The target was an Sm domain-containing protein from Debaryomycetaceae.

Target sequence: MTGLSPESLISAQMHVTITDCRNFDGILTAIDPFGNLLLSETYEISKDKFDDSKVHQRKIGLVSIPRSTIKSIKVDKRTHERIFKS

Starting nanobody, numbered sequentially rather than by an antibody scheme: QVQLQESGGGLVQPGGSLRLSCAASGFTSVFDIVGWFRQAPGKEREFVAASPWLIEASNYADSVKGRFTISTDNAKNTVYLQMNSLNSGDTAVYYCAARPLSRKGYLSPEAYDYWGQGTQVTVSS

Folding the sequences together gives this model.
């Protein structure tokens, strides 16, 4: 049994960093059998070239992120607690 | 089916550091929980740290918080445990373990489906 219960994370807000260091902030909508993530309402987040304290957002909409490109995923505190409760 | 192999154990002086590695082979789900447990002589296996494979959401036993850090490297299919400020109470065999996200509980060894063979960490007194 593999990947059966990522359903508990469907609709979680996720900040995904991929191997080329691009960042995407979106809502987990589906996971395919190969572990690829489908995010909806997704924005690409990048830092301002001249001011590291500023960020830019570009709306992408619906995006599929290949599993092999995923470097890390950040989630909010409620999702963190949900992963470790029960 | 997942196979886990720990490495990096050894003898270290109090206050020293070690980094344990756990190589995973076979298939791992993107959200499986990976964890570290340890067993000192005469004691039961106890929880040390856990994290989902790709999600930066870790939990630690109170006795190691601030000193130990769990991390993963997706490209190398490897979980790490960075151990700093070691003391004699940290002497144990350390085990890497994994379980599906859908399982309940993460503190108990019974919640984990896959186990490594263990690596010995000894902090000299």
């Amino acid at each position: 049994m593999t990947g059966l219960s990522p359903e508990s994370l469907i609709s979680a807000q996720m900040h995904v960093t991929i191997t080329d260091c691009r960042n995407f902030d979106g809502i987990l909508t589906a996971i395919d059998p190969f572990g690829n993530l489908l995010l909806s309402e997704t924005y690409e987040i990048s830092k301002d070239k001249f001011d590291d304290s500023k960020v830019h957002q570009r709306k992408i909409g619906l995006v599929s992120i290949p599993r092999s490109t995923i470097k890390s995923i950040k989630v909010d505190k409620r999702t963190h607690e949900r992963i470790f409760k029960s | 089916q997942v196979q886990l192999q720990e490495s990096g154990g050894g003898l270290v002086q109090p206050g020293g550091s070690l980094r344990l590695s756990c190589a995973a082979s076979g298939f791992t789900s993107v959200f499986d929980i990976v964890g570290w447990f340890r067993q000192a002589p005469g004691k039961e296996r106890e929880f040390v740290a856990a994290s989902p494979w790709l999600i930066e959401a870790s939990n630690y036993a109170d006795s190691v918080k601030g000193r130990f850090t769990i991390s993963t490297d997706n490209a190398k299919n490897t979980v790490y445990l960075q151990m700093n400020s070691l003391n004699s109470g940290d002497t144990a065999v350390y085990y890497c373990a994994a379980r599906p996200l859908s399982r309940k509980g993460y503190l108990s060894p019974e919640a984990y489906d896959y186990w490594g063979q263990g690596t010995q960490v000894t902090v000299s007194s």

All structures and binding effects reported here were predicted, and none came from measurements.

## Round 1: S29G

Applied to the starting binder, S29G in CDR1 was predicted to benefit binding. Ser29 had only grazed the target's Gly3 and Arg67, and Gly29 still brushed Arg67, while the binder's framework residue Asn74 gained a hydrogen bond to the Arg67 backbone. Glycine's flexibility may have let the loop settle more closely. This variant became the incumbent.

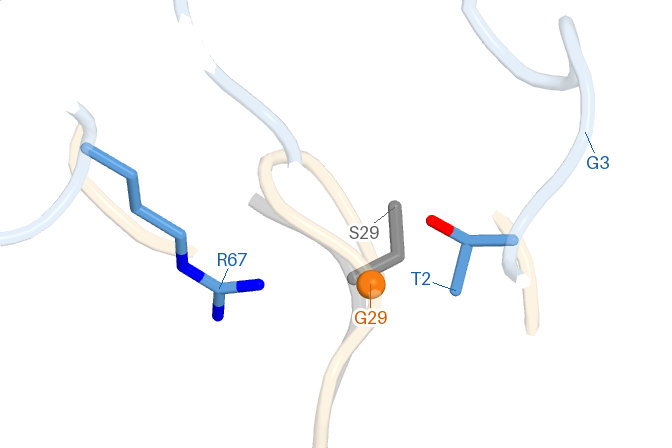
S29G near target Gly3 and Arg67, with the old side chain gray, the new one orange and target residues blue. Only one of the repeated predictions is pictured each time, with dashes for its possible hydrogen bonds; the text follows the consensus of the predictions, so the two can differ.

## Round 2: G105E

G105E in CDR3 seemed to leave predicted affinity where it was. Gly105 had lightly touched the target's Ser86, and glutamate found no lasting partner, probably remaining in solvent. The incumbent stood.

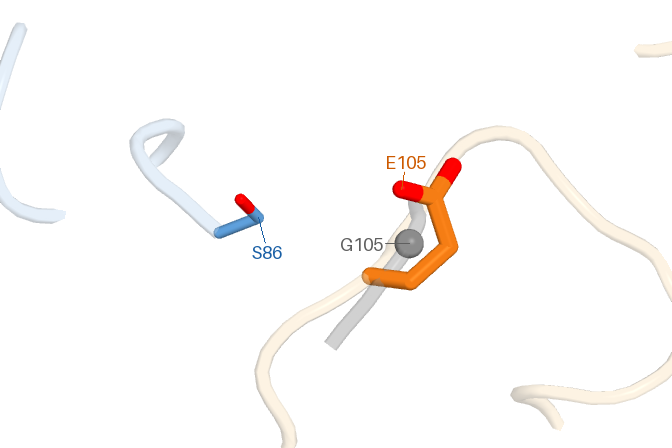
G105E beside target Ser86.

## Round 3: G29S, L54Y and I55V

Together, G29S, L54Y and I55V made modelled binding much weaker. In CDR2, Tyr54 and Val55 kept their predecessors' contacts, while Ser29 skimmed the target's Leu4 and Arg67. Elsewhere, the binder's Val30 left target Gly35, and Asn74 lost its hydrogen bonds to the target backbone at Arg67 and Ile70. Reversing the first substitution probably contributed, but the three effects could not be separated. None was kept.

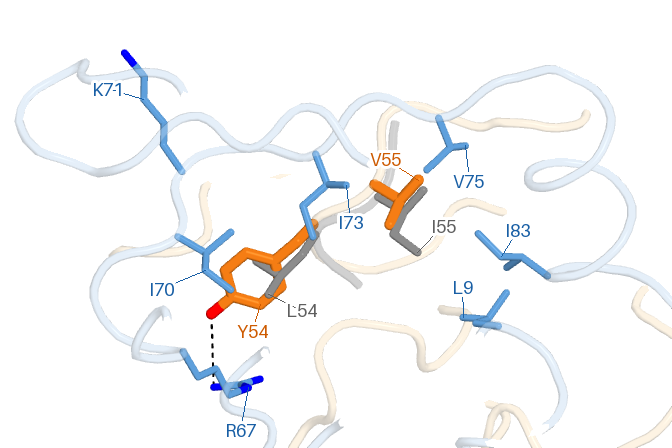
L54Y and I55V among target Ile70, Ile73, Val75 and Ile83.

## Round 4: G29D

The binder bearing G29D underperformed the incumbent in the prediction. Aspartate might have paired with the target's Arg67, but it lost touch with that residue and only grazed Gly3. Since both serine and aspartate fared worse than glycine, this position appeared to suit having no side chain. Gly29 stayed.

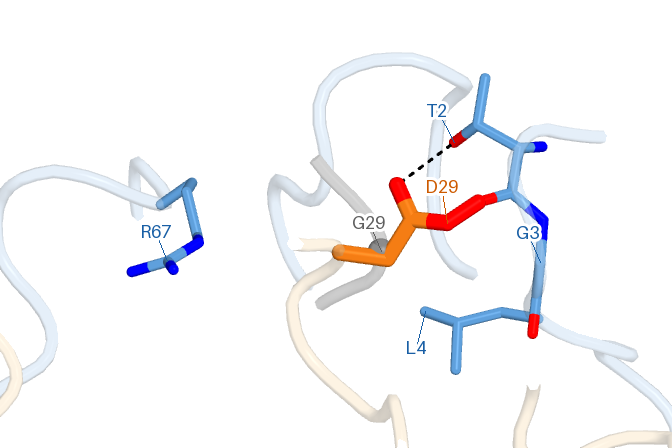
G29D near target Gly3 and Arg67.

## Round 5: F31S

According to the model, F31S in CDR1 weakened the interface. Phe31 had nestled among the target's Leu9, Met14, Leu28, Ile31, Leu37 and Ile73, a hydrophobic patch that small, polar serine could not cover. The binder's Val30 and Asn74 also lost their hold on target Arg67. New contacts from Leu54 and Ile55 in CDR2 evidently did not compensate, and Phe31 was retained.

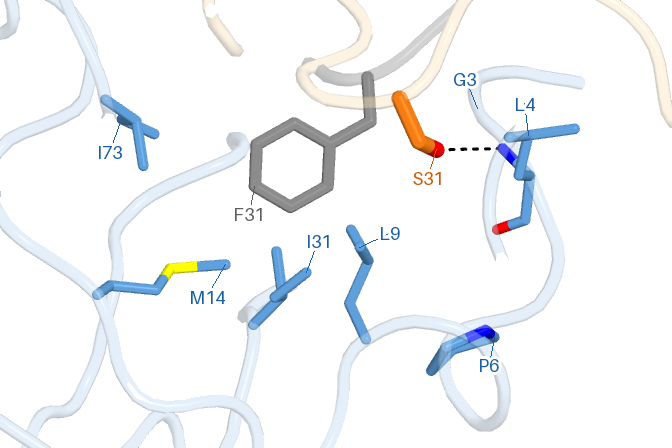
F31S facing target Leu9, Met14, Ile31 and Ile73.

## Round 6: R103K

R103K in CDR3 was predicted to be neutral for binding. Arg103 had made only glancing contact with the target's Ser86, and lysine made none that persisted. With the charge preserved and little to lose, the incumbent remained.

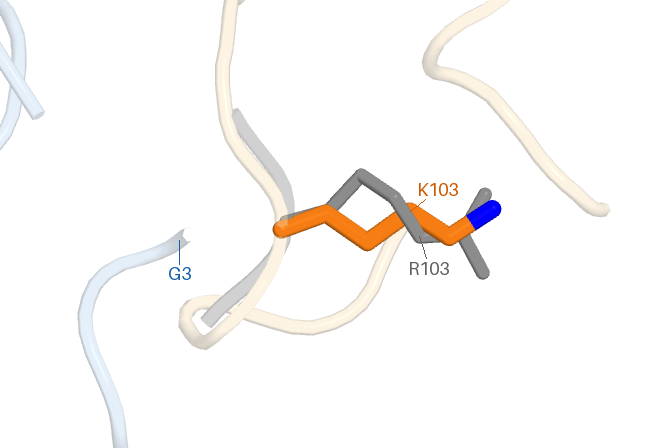
R103K with target Gly3.

## Round 7: L54N and S102T

L54N with S102T appeared to raise predicted affinity. Like leucine, Asn54 lay against the target's Ile70 and formed a backbone hydrogen bond with Ile73, in a target strand. In CDR3, Thr102 rested against target Glu7, whereas serine had just reached Ser5. That firmer contact offered one possible explanation, but this round could not apportion the gain. Both substitutions were carried forward.

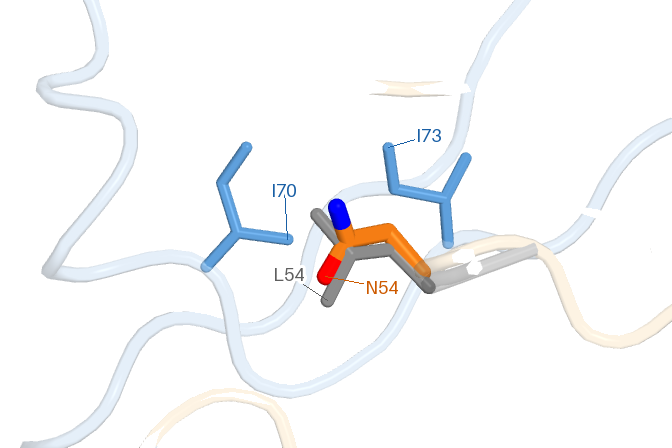
L54N beside target Ile70 and Ile73.

## Round 8: I55T

I55T made predicted binding far weaker. Ile55 had lain among the target's Ile73, Val75 and Ile83, bridging the strand and a helix, and with threonine the complex could no longer be placed reliably. Threonine keeps the branched shape but is shorter and carries a hydroxyl, probably a poor match for these nonpolar neighbors. It was rejected.

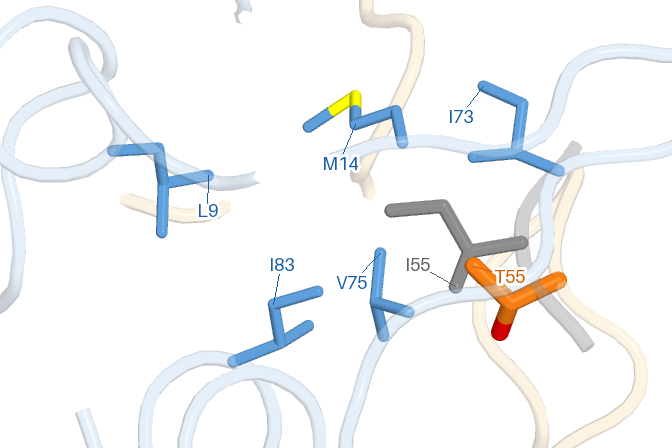
I55T among target Ile73, Val75 and Ile83.

## Round 9: N54V

The N54V variant fell short of the incumbent in the model. Valine kept the backbone bond to target Ile73 and the contact with Ile70, and even added side-chain contact with Ile73. Despite some gains elsewhere, however, the binder's Gly29 lost a hydrogen bond to target Arg67, Val30 left Ile31, and Phe31 left Ile73. Branching close to the backbone may have shifted the fit of CDR1. Asn54 stayed.

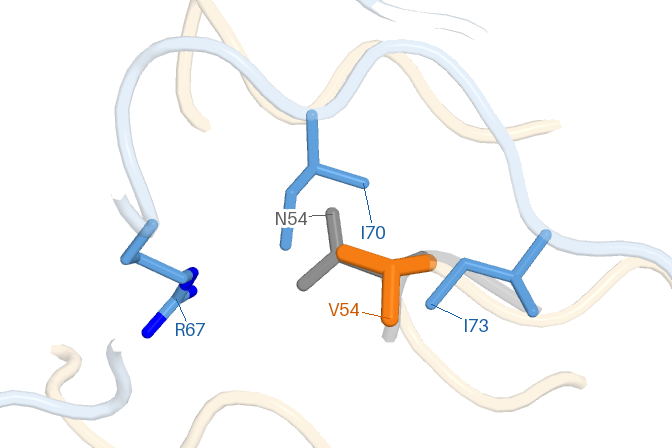
N54V near target Arg67, Ile70 and Ile73.

## Round 10: I55Y and G105H

The model indicated that I55Y with G105H severely weakened the interface. No dependable binding arrangement emerged, so new contacts could not be assigned. Position 105 had tolerated glutamate, making tyrosine the likelier cause, perhaps too bulky for the space between target Ile73, Val75 and Ile83. Neither was adopted.

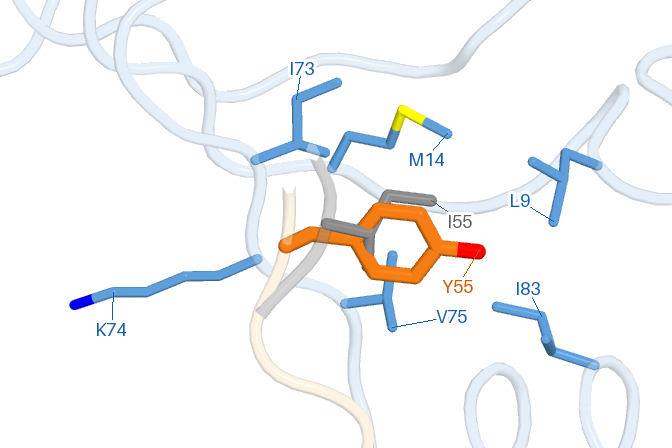
I55Y among target Ile73, Val75 and Ile83.

## Round 11: F31Y, I33F and S51D

In combination, F31Y, I33F and S51D were predicted to be highly detrimental, and the binder's placement became uncertain. Tyr31 would have brought a hydroxyl into the target's hydrophobic patch. Ile33 and Ser51 had sat just within reach of target Ile83 and Phe84, respectively, where added bulk or charge might also have been costly. No single cause could be identified, and all three were dropped.

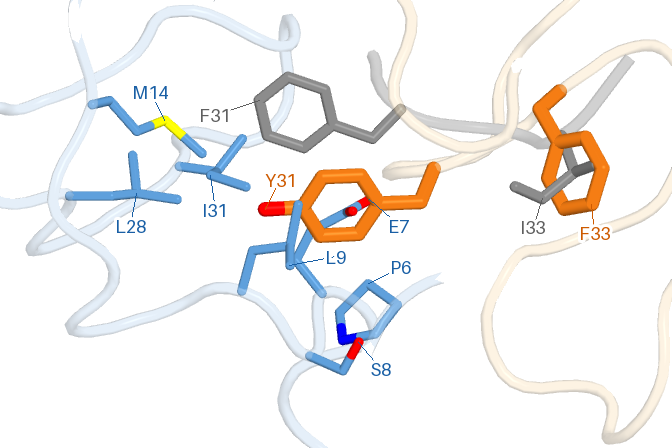
F31Y and I33F laid onto the incumbent's pose, near target Leu9, Met14, Leu28 and Ile31.

## Round 12: I55P and Y106W

I55P with Y106W seemed to leave predicted affinity far lower, with no trustworthy model of the complex. Proline would have shortened the reach of position 55 and constrained the backbone between binder residues 54 and 56, both hydrogen-bonded to target Ile73. Tryptophan might separately have disturbed the contact of Tyr106 with target Phe84. The incumbent held.

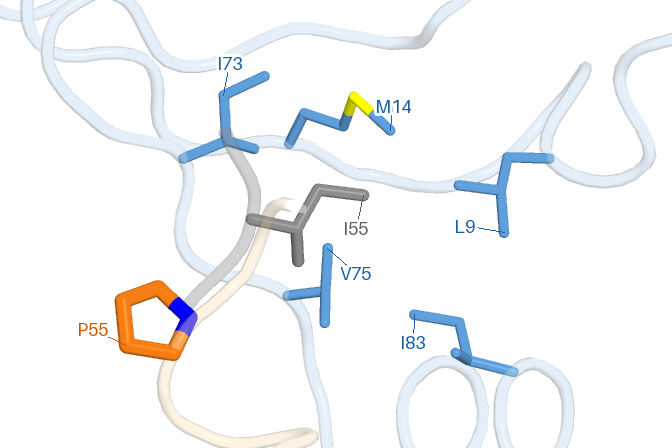
I55P laid onto the incumbent's pose, near target Ile73, Val75 and Ile83.

## Round 13: I55N, S58W and T102I

I55N, S58W and T102I made computed binding much weaker and left the docking unresolved. Ser58 had formed a hydrogen bond to target His80 through its backbone, and Thr102 had touched Glu7. Polar asparagine in the hydrophobic site of Ile55 could plausibly have sufficed, although the other substitutions were not tested alone. The set was discarded.

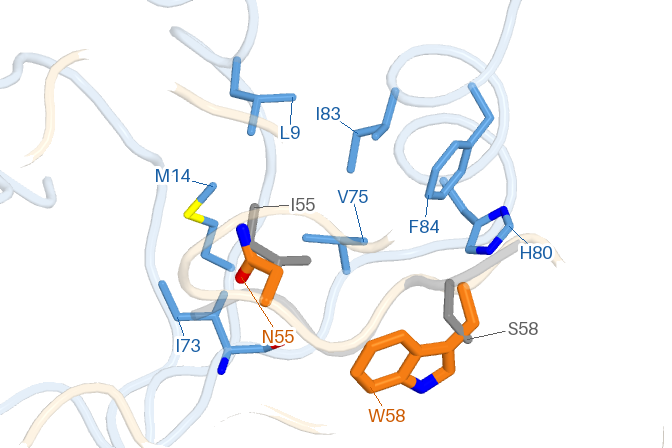
I55N and S58W laid onto the incumbent's pose, near target Ile73, Val75, His80 and Ile83.

## Round 14: I55V

The binder bearing I55V alone was predicted to perform far below the incumbent. Valine, one methylene group shorter, still met the target's Ile73 and Val75 but no longer reached Ile83. Hydrophobicity alone was apparently insufficient, and the site seemed to require isoleucine's length and shape as well. This substitution may also have contributed to the loss in round 3. Ile55 was kept.

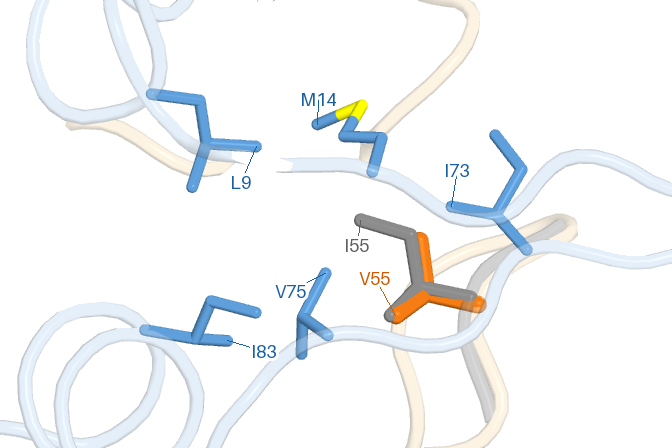
I55V among target Ile73, Val75 and Ile83.

## Round 15: E56V

In the model, E56V in CDR2 weakened the interface. Glu56 had hydrogen-bonded to the target's Ser72 and lain along both Ser72 and Lys74. Valine preserved the backbone bond to Ile73 and the contact with Lys74, but lost Ser72. This polar face of the strand probably favored a long hydrogen-bond acceptor, whose negative charge could also complement the lysine. Glu56 remained.

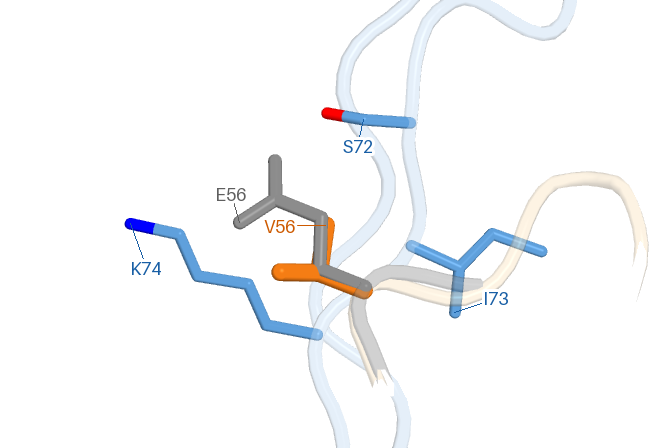
E56V against target Ser72, Ile73 and Lys74.

## Round 16: L101Q and K104I

Applied together in CDR3, L101Q and K104I were predicted to harm binding greatly. Leu101 had contacted the target's Leu9 and Ile83, whereas glutamine met Pro6 instead, and position 104 moved from target Ser86 to Thr2. In CDR1, Val30 and Phe31 lost target Ile31 and Met14, respectively, though CDR2 gained contact with Phe84. The loss of hydrophobic packing was a plausible cause, but neither substitution was isolated. Both were rejected.

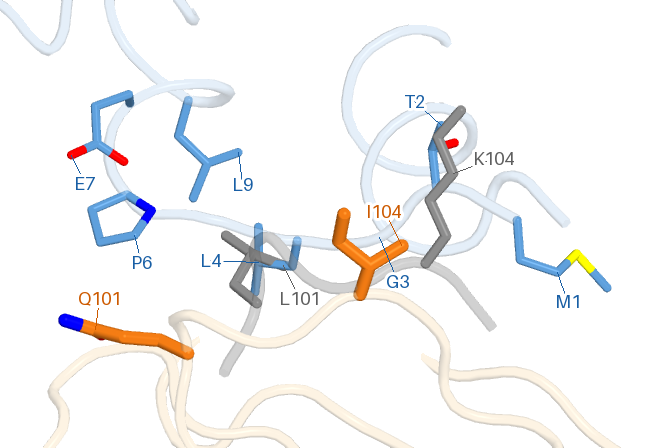
L101Q and K104I near target Thr2, Pro6 and Leu9.

## Round 17: W53R, R99M and K104R

W53R, R99M and K104R together appeared to leave predicted affinity higher. The substituted residues' own contacts did not explain this: Arg53 in CDR2 came near the like-charged target Arg67, position 99 in CDR3 still lacked a stable partner, and Arg104 touched target Ser86 more lightly than lysine had. The gains lay elsewhere. The binder's Ala57 met target Phe84, while Asn74 and Tyr106 formed hydrogen bonds to the target backbone at Lys71 and Phe84, respectively. The effect was probably indirect, and all three substitutions entered the incumbent.

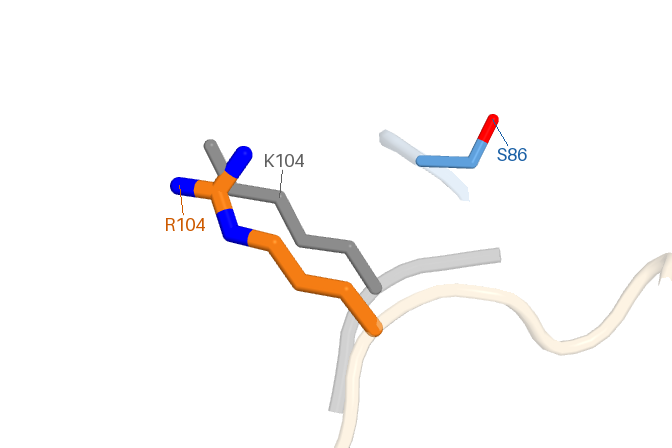
K104R beside target Ser86.

## Round 18: G29D, N54K and I55M

G29D, N54K and I55M made predicted binding far weaker. Asp29 lost the backbone hydrogen bond that glycine had made to target Arg67, and Met55 reached Val75 and Ile83 but not Ile73. The binder's Val30, Phe31 and Leu101 each lost a hydrophobic contact as well. New hydrogen bonds, from Lys54 to target Ile70 and from Arg104 to target Thr2, evidently could not make up the difference. The incumbent was unchanged.

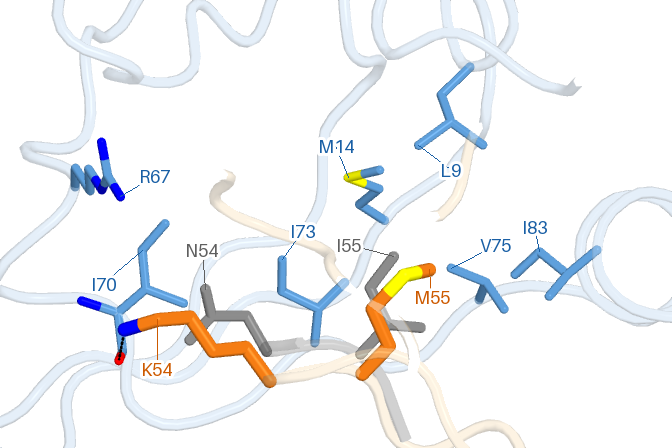
N54K and I55M near target Ile70, Ile73, Val75 and Ile83.

## Round 19: T102S

The T102S variant performed like the incumbent in the prediction. Thr102, by then against the target's Pro6, gave way to a serine against Ser5. This tolerance suggested that L54N had supplied the gain in round 7, although the background had since changed and the contacts of Asn54 did not reveal why. Thr102 was retained.

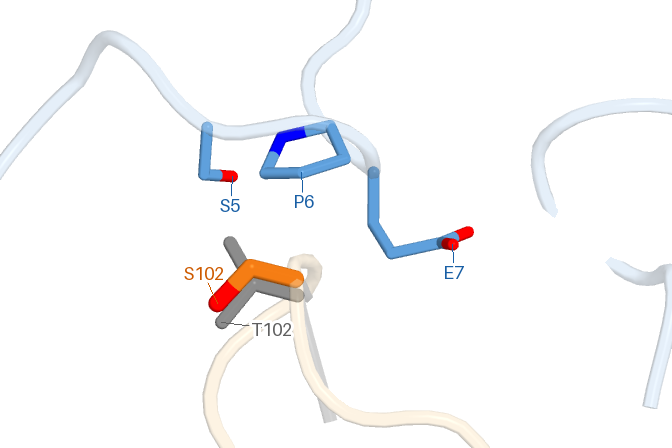
T102S near target Ser5, Pro6 and Glu7.

## The resulting design

The best design came from round 17 and carried S29G, W53R, L54N, R99M, S102T and K104R. It was predicted to bind far better than the starting nanobody, with a confidently modelled interface.

Final sequence: QVQLQESGGGLVQPGGSLRLSCAASGFTGVFDIVGWFRQAPGKEREFVAASPRNIEASNYADSVKGRFTISTDNAKNTVYLQMNSLNSGDTAVYYCAAMPLTRRGYLSPEAYDYWGQGTQVTVSS

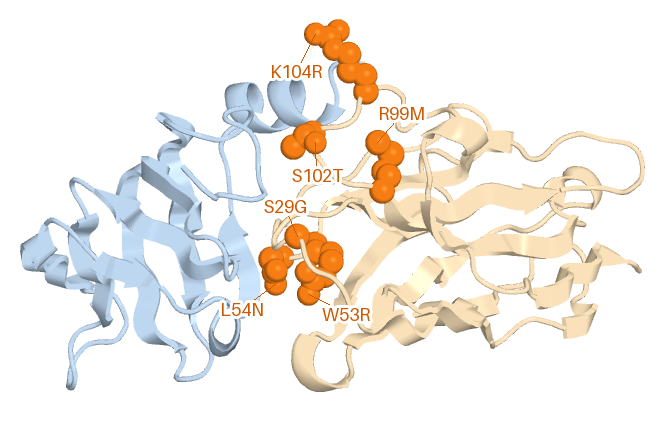
The whole final complex, with the target pale blue, the binder pale orange and side chains differing from the start as orange spheres.

The predictions favored a binder that filled two adjoining hydrophobic sites. One was occupied by Ile55, spanning the target's Ile73, Val75 and Ile83; every variant that replaced it fared far worse, including valine and threonine alone. The other took the aromatic ring of Phe31, against target Leu9, Met14, Ile31, Leu37 and Ile73, with the binder's Val30 and Leu101 packing alongside.

Around these anchors, the models favored backbone pairing of Asn54 and Glu56 with target Ile73, a glutamate at 56 to reach target Ser72, and glycine at 29 beside target Arg67. The binder's Pro52, Ala57, Asn59 and Tyr106 covered target Phe84, though none was tested alone. Binder positions 102, 103 and 105 tolerated the single substitutions tried. The predictions argued against shortening Ile55, placing small polar residues in either hydrophobic site, adding a side chain at 29, or using valine at 54 or 56.